Target, a bacterial DUF488 domain-containing protein: MVESVSSRSKSLVDVFTAQFQYSGSDRLDITVKGQDPLGRYFAPSWYLVNEFKYRGLSKSKYKETYLLLMIKSREKHSQEWKELLARDKVTLVCFCKAGTFCHRLLLANFLEELGAVYKGERRLRDVR

Starting binder, a 112-residue nanobody: EVQLVESGGGLVQAGGSLRLSCVASGIDVSRRQLAWYRQPPGNERDWVATIIREIGIYADSVKGRFTVSRDNAKNTLYLQMNSLEPEDTATYYCWDYRLEIWGQGTLVTVSS

Here is the predicted structure of the unmutated complex.
């Protein structure tokens, strides 16, 4: 009997995004200075954040560079990426306001192409 | 079963161009992160380029010379290689990140 991934439909992690104040049990802090032992592998570099916020780096170049960091992160830290994808759900948090350009949305889209399901941005008061 | 089949390799002189194809079956190319890797003779596989949605991300050694793209109607990933150098000589492989599968490879030889 040959089992192949193509013979089974698998639903990987349900992914949400939220502002930093979200406090649910599925919270994953993906900020540069975050202390989450898993979230750190999905954070942008300090250099990238500084170039974008203070030195005029374009949104297009930020996106390109962040995605490169995620490609390299997955190659180097594949077990941590498998751990994330195996969760039931995760809420990616960073400091940006809802609806603004932010790496949490870039990561959510990245994960979708790996088989995760993006469920949208949580509002803080919707966490009940 | 999912398969990735590379083609378009061959012998080309330095400065020339070549377009590689990776025809997929069993997956929808438009919905996948896909990559090109290459293995130079006697060396390990090196990452070349990845396509994420419509964005191509490239290794420094090929940036500006290579372009990754896809044709959703043909379920095919492409690598357009321009300004080829002898150092680009390698077997080129297509890779699907979700299933972690390779194609069989297509050989590119760049002569000086």

The site was a mostly helical surface, where the target's hydrophobic Leu67, Leu68, Ile71, Phe110 and Leu114 lay among charged residues such as Glu64, Arg74, Glu75 and Glu113. The nanobody met it with all three CDR loops, plus its framework residues Tyr37 and Trp47. Numbering runs sequentially along each chain rather than by an antibody scheme, and mutations always belong to the binder. All structures and binding effects here were computed, and none was measured.

## Round 1: positions 56 and 57

Gly56Asp + Ile57Leu altered CDR2, where Gly56 had no lasting contact and Ile57 lay against the target's Glu64, Leu67, Leu68 and Ile71. Predicted affinity fell, and the starting design remained the current lead. Leu57 reached only Glu64 and Leu67, while Asp56 found no partner. Thinner hydrophobic coverage may have been responsible, or the loss of a flexible glycine.

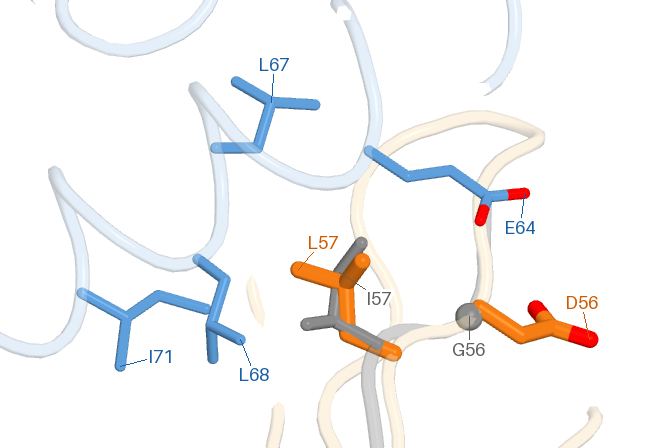
Ile57Leu and Gly56Asp near target Glu64, Leu67, Leu68 and Ile71, with old side chains gray, new ones orange and target residues blue. These views use one predicted model apiece and draw its polar contacts as dashes; the text counts only contacts that most of the models share.

## Round 2: positions 53, 57, 97 and 100

Arg53Thr + Ile57Tyr + Tyr97Gln + Glu100Tyr spanned CDR2 and CDR3. Arg53 had formed salt bridges with target Glu112 and Glu113, Ile57 had covered the patch around Leu68, and Tyr97 and Glu100 had both engaged target Arg74. The combination was predicted to be severely damaging and was dropped. No reliable pose emerged, plausibly because charge pairs vanished on both sides of the site.

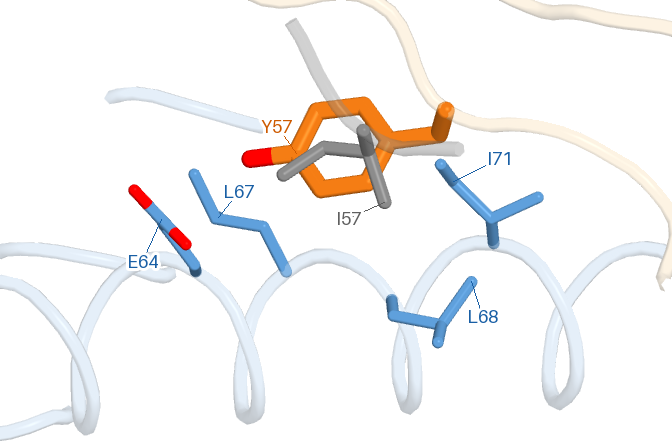
Ile57Tyr beside target Glu64, Leu67, Leu68 and Ile71.

## Round 3: positions 31, 33, 52 and 100

In Arg31Thr + Gln33Asn + Ile52Thr + Glu100Arg, Arg31 had only grazed the target. Gln33 had hydrogen-bonded to the backbone of target Phe110, Ile52 had touched Leu67, Ile71 and Phe110, and Glu100 had paired with Arg74. Computed binding went down sharply, so the lead stood. The complex could not be modelled with confidence. Shorter side chains and a positive charge facing Arg74 were both plausible liabilities.

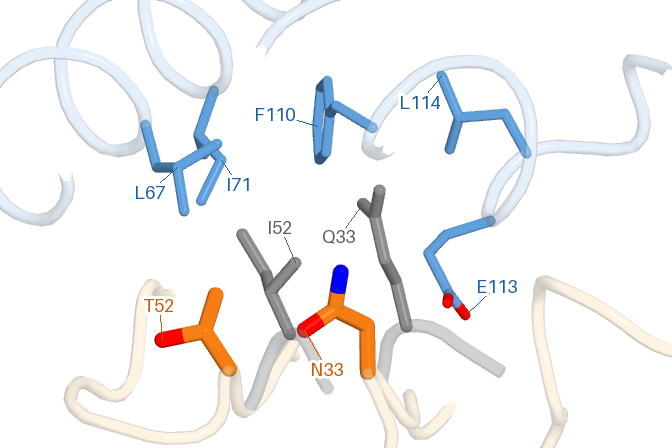
Gln33Asn and Ile52Thr with target Leu67, Ile71, Phe110, Glu113 and Leu114.

## Round 4: positions 55 and 58

Ile55Leu + Tyr58Pro replaced an isoleucine resting on the target's Lys63 and a tyrosine with no persistent contact. The variant outperformed the start in silico and became the current lead. The pose shifted, placing Leu55 against target Glu64, Leu67 and Leu68, while Pro58 stayed clear. Binder Gln33 gained a hydrogen bond to Arg74 and Tyr97 traded its bond to Arg74 for one to Glu75. Leucine's fit to the hydrophobic patch may have helped, though proline could also have reshaped the loop.

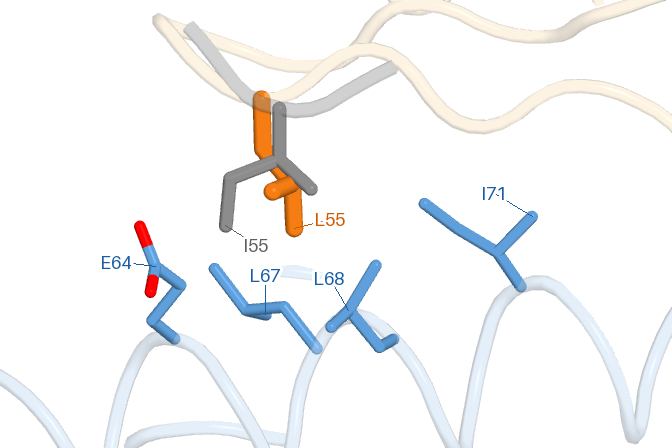
Ile55Leu near target Glu64, Leu67, Leu68 and Ile71, with the old binder laid onto the new pose.

## Round 5: positions 28 and 53

Asp28Ser + Arg53Lys changed a CDR1 residue with no regular partner and the arginine that paired with target Glu113. Predicted affinity fell steeply, and neither mutation was kept. Lys53 touched Glu113 without forming a salt bridge, Ser28 stayed off the target, and binder Ile52 lost Ile71. The missing charge pair may have mattered in this setting, but an indirect effect of Ser28 could not be excluded.

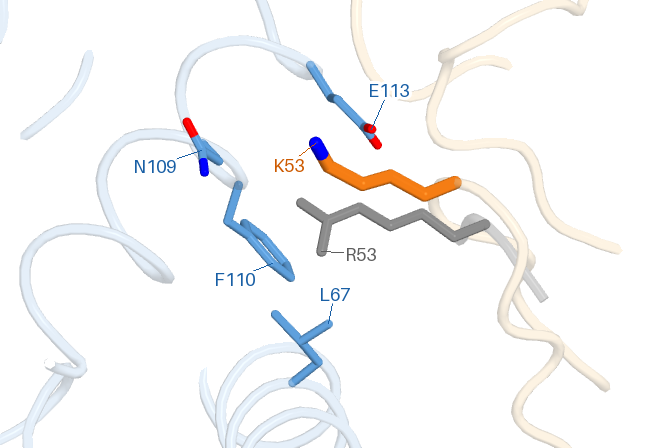
Arg53Lys with target Leu67, Asn109, Phe110 and Glu113.

## Round 6: positions 50, 53, 57 and 97

Next came Thr50Pro + Arg53Phe + Ile57Val + Tyr97Glu. Thr50 and Ile57 had both contacted target Ile71, Arg53 had paired with Glu113, and Tyr97 had touched Arg74, Leu114 and Glu75. The set was predicted to be very harmful and was discarded. It gave no dependable pose. Proline may have distorted the strand leading into CDR2, and Glu97 could have been repelled by target Glu75.

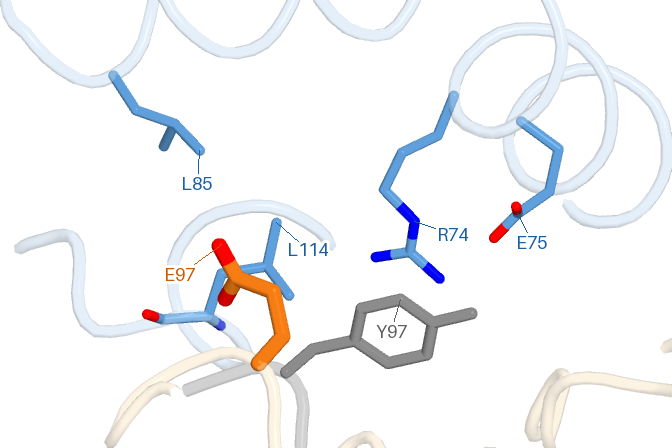
Tyr97Glu near target Arg74, Glu75 and Leu114, with the variant laid onto the earlier design's pose.

## Round 7: positions 31 and 55

Arg31Tyr + Leu55Phe put aromatic rings in place of an unengaged arginine and a leucine touching target Glu64, Leu67 and Leu68. The pair was predicted to be tolerated, with no clear gain, and the lead was unchanged. Phe55 lay against the target's Lys63, Glu64 and Leu67, and Tyr31 remained free. Binder Glu54 gained a salt bridge to target Lys63, while Tyr97 lost its bond to Glu75. Gains and losses apparently cancelled.

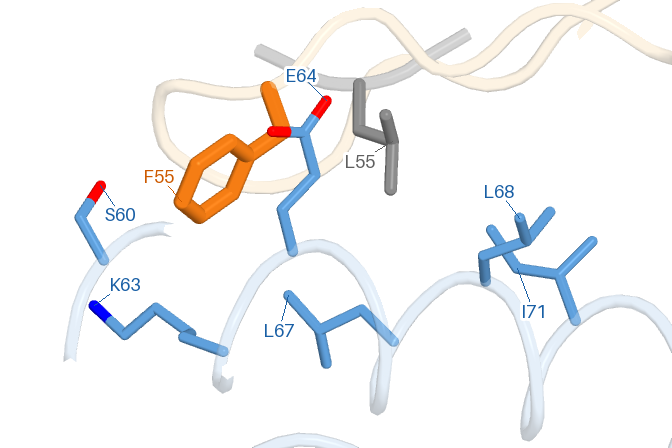
Leu55Phe among target Lys63, Glu64, Leu67 and Leu68.

## Round 8: positions 50, 53, 97 and 98

Thr50His + Arg53Lys + Tyr97Asn + Arg98Leu involved residues that had met, respectively, target Ile71, Glu113, the Arg74 region, and Leu114 with Gly115. The variant underperformed badly in silico and was set aside. With its placement uncertain, the cause was unclear, though histidine may have crowded Ile71 and leucine removed a positive charge near an acidic stretch.

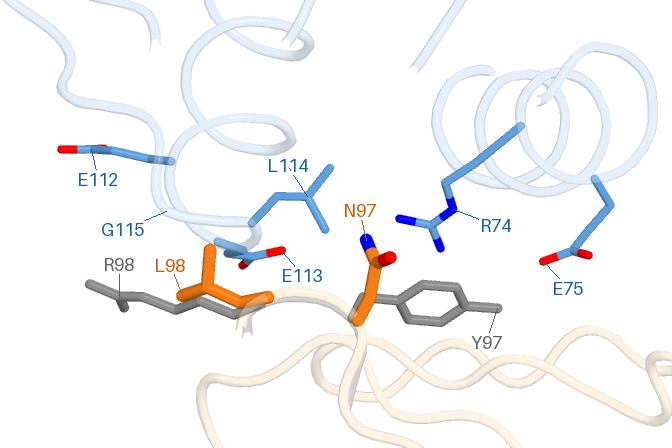
Tyr97Asn and Arg98Leu near target Arg74, Glu75, Leu114 and Gly115, with the variant laid onto the earlier design's pose.

## Round 9: positions 98 and 101

Arg98Thr + Ile101Met was confined to CDR3. Arg98 had rested on target Leu114 and Gly115, whereas Ile101 had merely brushed Val5. Computed binding went down a long way, leaving the lead in place. No trustworthy pose was found. Arg98 was the likelier loss, since threonine lacks both its reach and its charge.

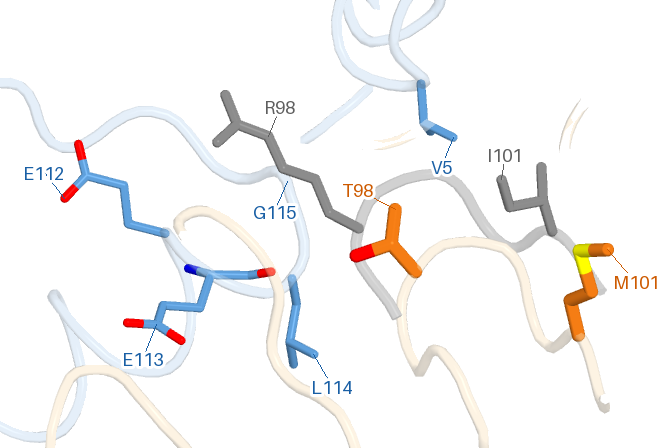
Arg98Thr and Ile101Met with target Val5, Glu113, Leu114 and Gly115.

## Round 10: positions 52, 53, 57 and 97

Before Ile52Phe + Arg53Lys + Ile57Leu + Tyr97Ala, Ile52 had touched target Ile71 and Phe110, Arg53 had paired with Glu113, Ile57 had covered Leu68 and Ile71, and Tyr97 had contacted Arg74, Glu75 and Leu114. Predicted affinity rose, making this the current lead.

In a shifted pose, Phe52 spanned target Leu67, Asn109, Phe110 and Glu113, and Leu57 covered Glu64, Leu67, Leu68 and Ile71. Lys53 and Ala97 used their backbones to bond to Glu113 and Arg74, respectively. Binder Arg98 gained a bond to the Glu113 backbone, while Gln33 lost its hydrogen bonds. The larger ring may have filled the space between the helices better. Lys53 and Leu57 had each appeared in a losing variant, so their effects probably depended on the accompanying mutations.

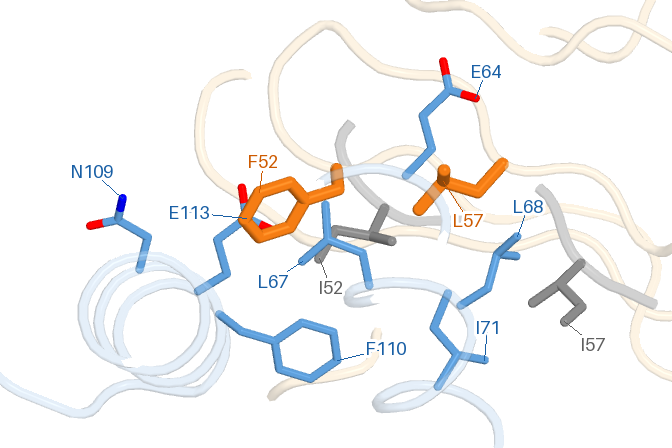
Ile52Phe and Ile57Leu against target Leu67, Leu68, Ile71, Phe110 and Glu113.

## Round 11: positions 51 and 100

Ile51Glu + Glu100Gly exchanged a residue at the fringe of target Glu113 and the salt-bridge partner of Arg74. The mutations were predicted to be strongly damaging and were not retained. Neither new residue held a contact, and the backbone bonds from binder Lys53 and Ala97 disappeared. Losing the charge pair probably hurt, and an acid at 51 may also have unsettled CDR2.

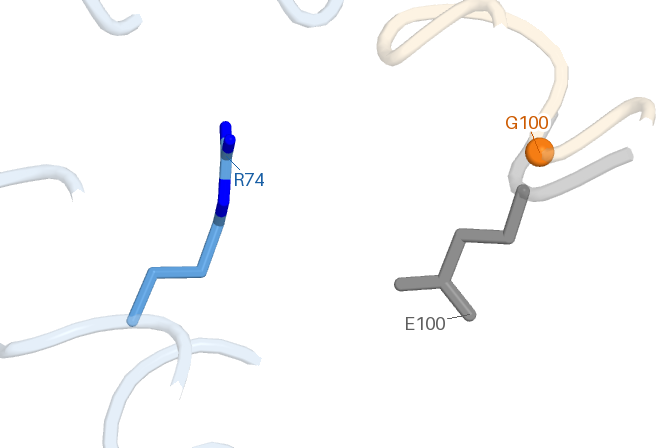
Glu100Gly beside target Arg74.

## Round 12: positions 32 and 98

Arg32Gln + Arg98Leu removed two positive charges. Arg32 had scarcely reached target Glu113, while Arg98 had bonded to its backbone and lain along Leu114 and Gly115. Predicted affinity fell markedly, and the lead stayed. The model could not place the binder reliably. Leucine's side chain cannot donate a hydrogen bond, and the lost charge may have weakened attraction to this acidic edge.

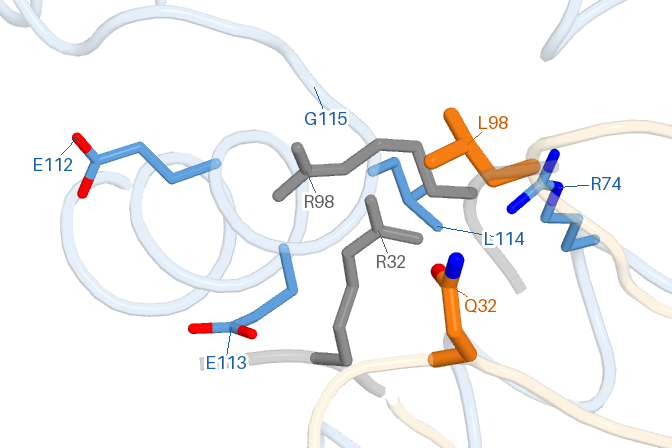
Arg98Leu and Arg32Gln near target Glu112, Glu113, Leu114 and Gly115.

## Round 13: positions 58, 95, 99 and 100

Of the residues in Pro58Lys + Trp95Phe + Leu99Ile + Glu100Pro, only Glu100 had held a firm contact, with target Arg74. Pro58 and Trp95 had skimmed Leu68 and Arg74, respectively, and Leu99 had been free. This variant greatly underperformed in silico and was abandoned. Ile99 made a backbone bond to target Arg8, but the Arg74 salt bridge was gone, as was binder Lys53's bond to Glu113. The new bond seemed a poor substitute.

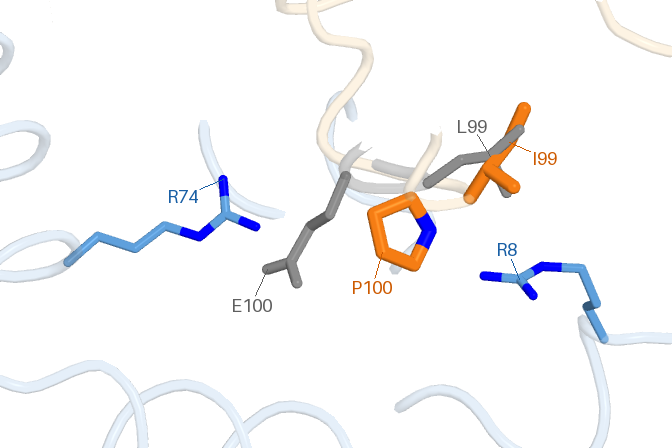
Glu100Pro and Leu99Ile with target Arg8 and Arg74.

## Round 14: positions 33 and 58

Gln33Met + Pro58Tyr changed a glutamine lying against target Phe110 and Glu113 and restored the original tyrosine where proline had grazed Leu68. The pair was predicted to be advantageous and became the current lead. Met33 also reached Leu114 and bonded to Glu113 through its backbone, while Tyr58 stayed marginal. Binder Lys53 swapped its backbone bond for a salt bridge with Glu113. With Gln33's hydrogen bonds already gone, a flexible nonpolar chain probably suited this spot better, although Tyr58 may have contributed.

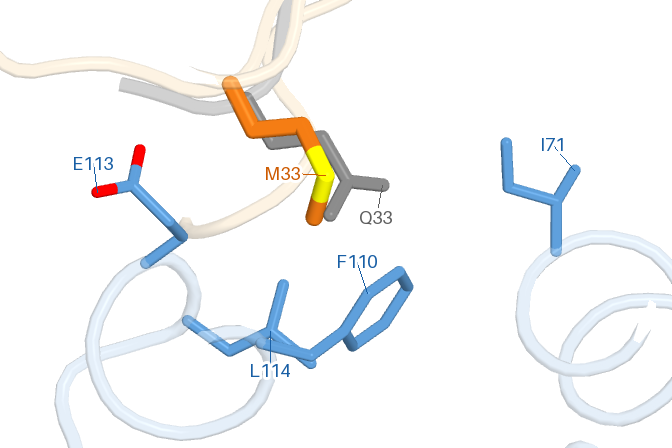
Gln33Met with target Ile71, Phe110, Glu113 and Leu114.

## Round 15: positions 57 and 98

Leu57Ile + Arg98Asp affected a leucine touching target Glu64, Leu68 and Ile71 and the arginine at Glu113, Leu114 and Gly115. Computed binding went down drastically, and both were rejected. No convincing pose remained. Since earlier leads had carried Ile57, suspicion fell on Asp98, which brought negative charge toward target Glu112 and Glu113.

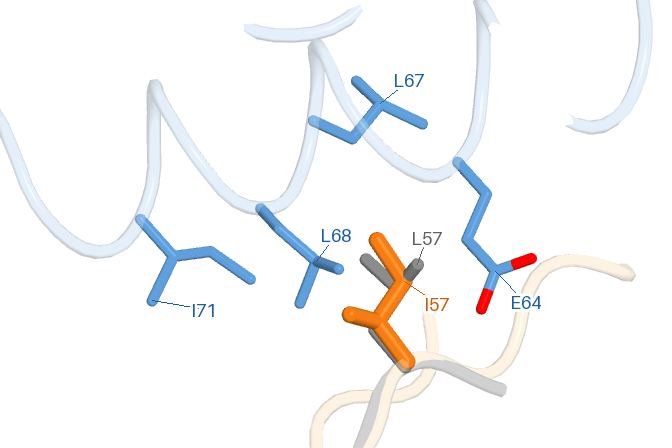
Leu57Ile near target Glu64, Leu67, Leu68 and Ile71, with the variant laid onto the earlier design's pose.

## Round 16: positions 55 and 58

Leu55Phe + Tyr58Val altered two peripheral residues, with Leu55 now only skirting the target's Lys63, Glu64 and Leu67, and Tyr58 its Leu68. The change was predicted to be harmful, so the lead was kept. Phe55 settled against target Lys63 and Leu67, and Val58 stayed marginal. These contacts did not explain the decline.

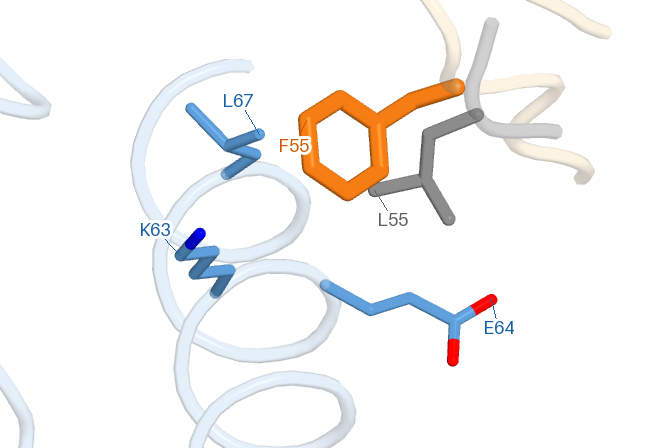
Leu55Phe beside target Lys63, Glu64 and Leu67.

## The best design and what the predictions favored

The best design came from round 14: EVQLVESGGGLVQAGGSLRLSCVASGIDVSRRMLAWYRQPPGNERDWVATIFKELGLYADSVKGRFTVSRDNAKNTLYLQMNSLEPEDTATYYCWDARLEIWGQGTLVTVSS

It differed from the start by Gln33Met + Ile52Phe + Arg53Lys + Ile55Leu + Ile57Leu + Tyr97Ala, with much higher predicted affinity and a confidently modelled interface.

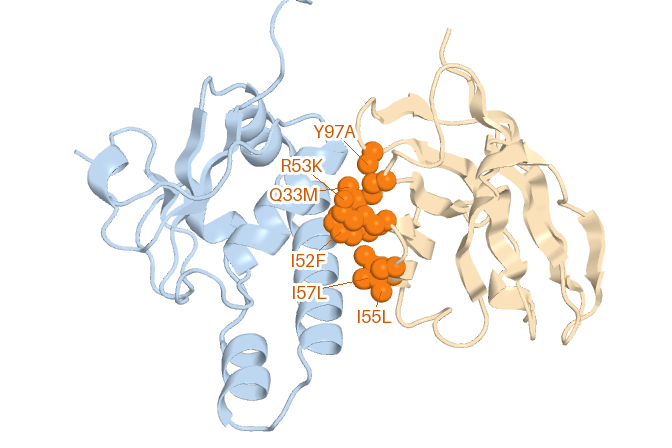
The whole final complex, with the target pale blue, the binder pale orange and side chains that differ from the start as orange spheres.

No mutation was tested alone, so preferences at single positions remained inferences. The predictions favored a hydrophobic center: binder Met33 against target Phe110 and Leu114, aromatic Phe52 between Leu67 and Phe110, and aliphatic Leu57 over Leu68 and Ile71. Binder Trp47 and the small Thr50 also covered Ile71. Position 97 could be as small as alanine, with its backbone bonding to Arg74, and phenylalanine at 55 offered no gain over leucine.

Around that center, the predictions favored complementary polar groups: a positive residue at 53 for target Glu113, Arg98 for the Glu113 backbone and Leu114, Glu100 for Arg74, and Tyr37 for Glu75. They disfavored every variant that replaced Thr50, Arg98 or Glu100, or removed the charge at 53. Those changes were the ones to avoid, especially charge reversals facing the target's Arg74 or Glu113.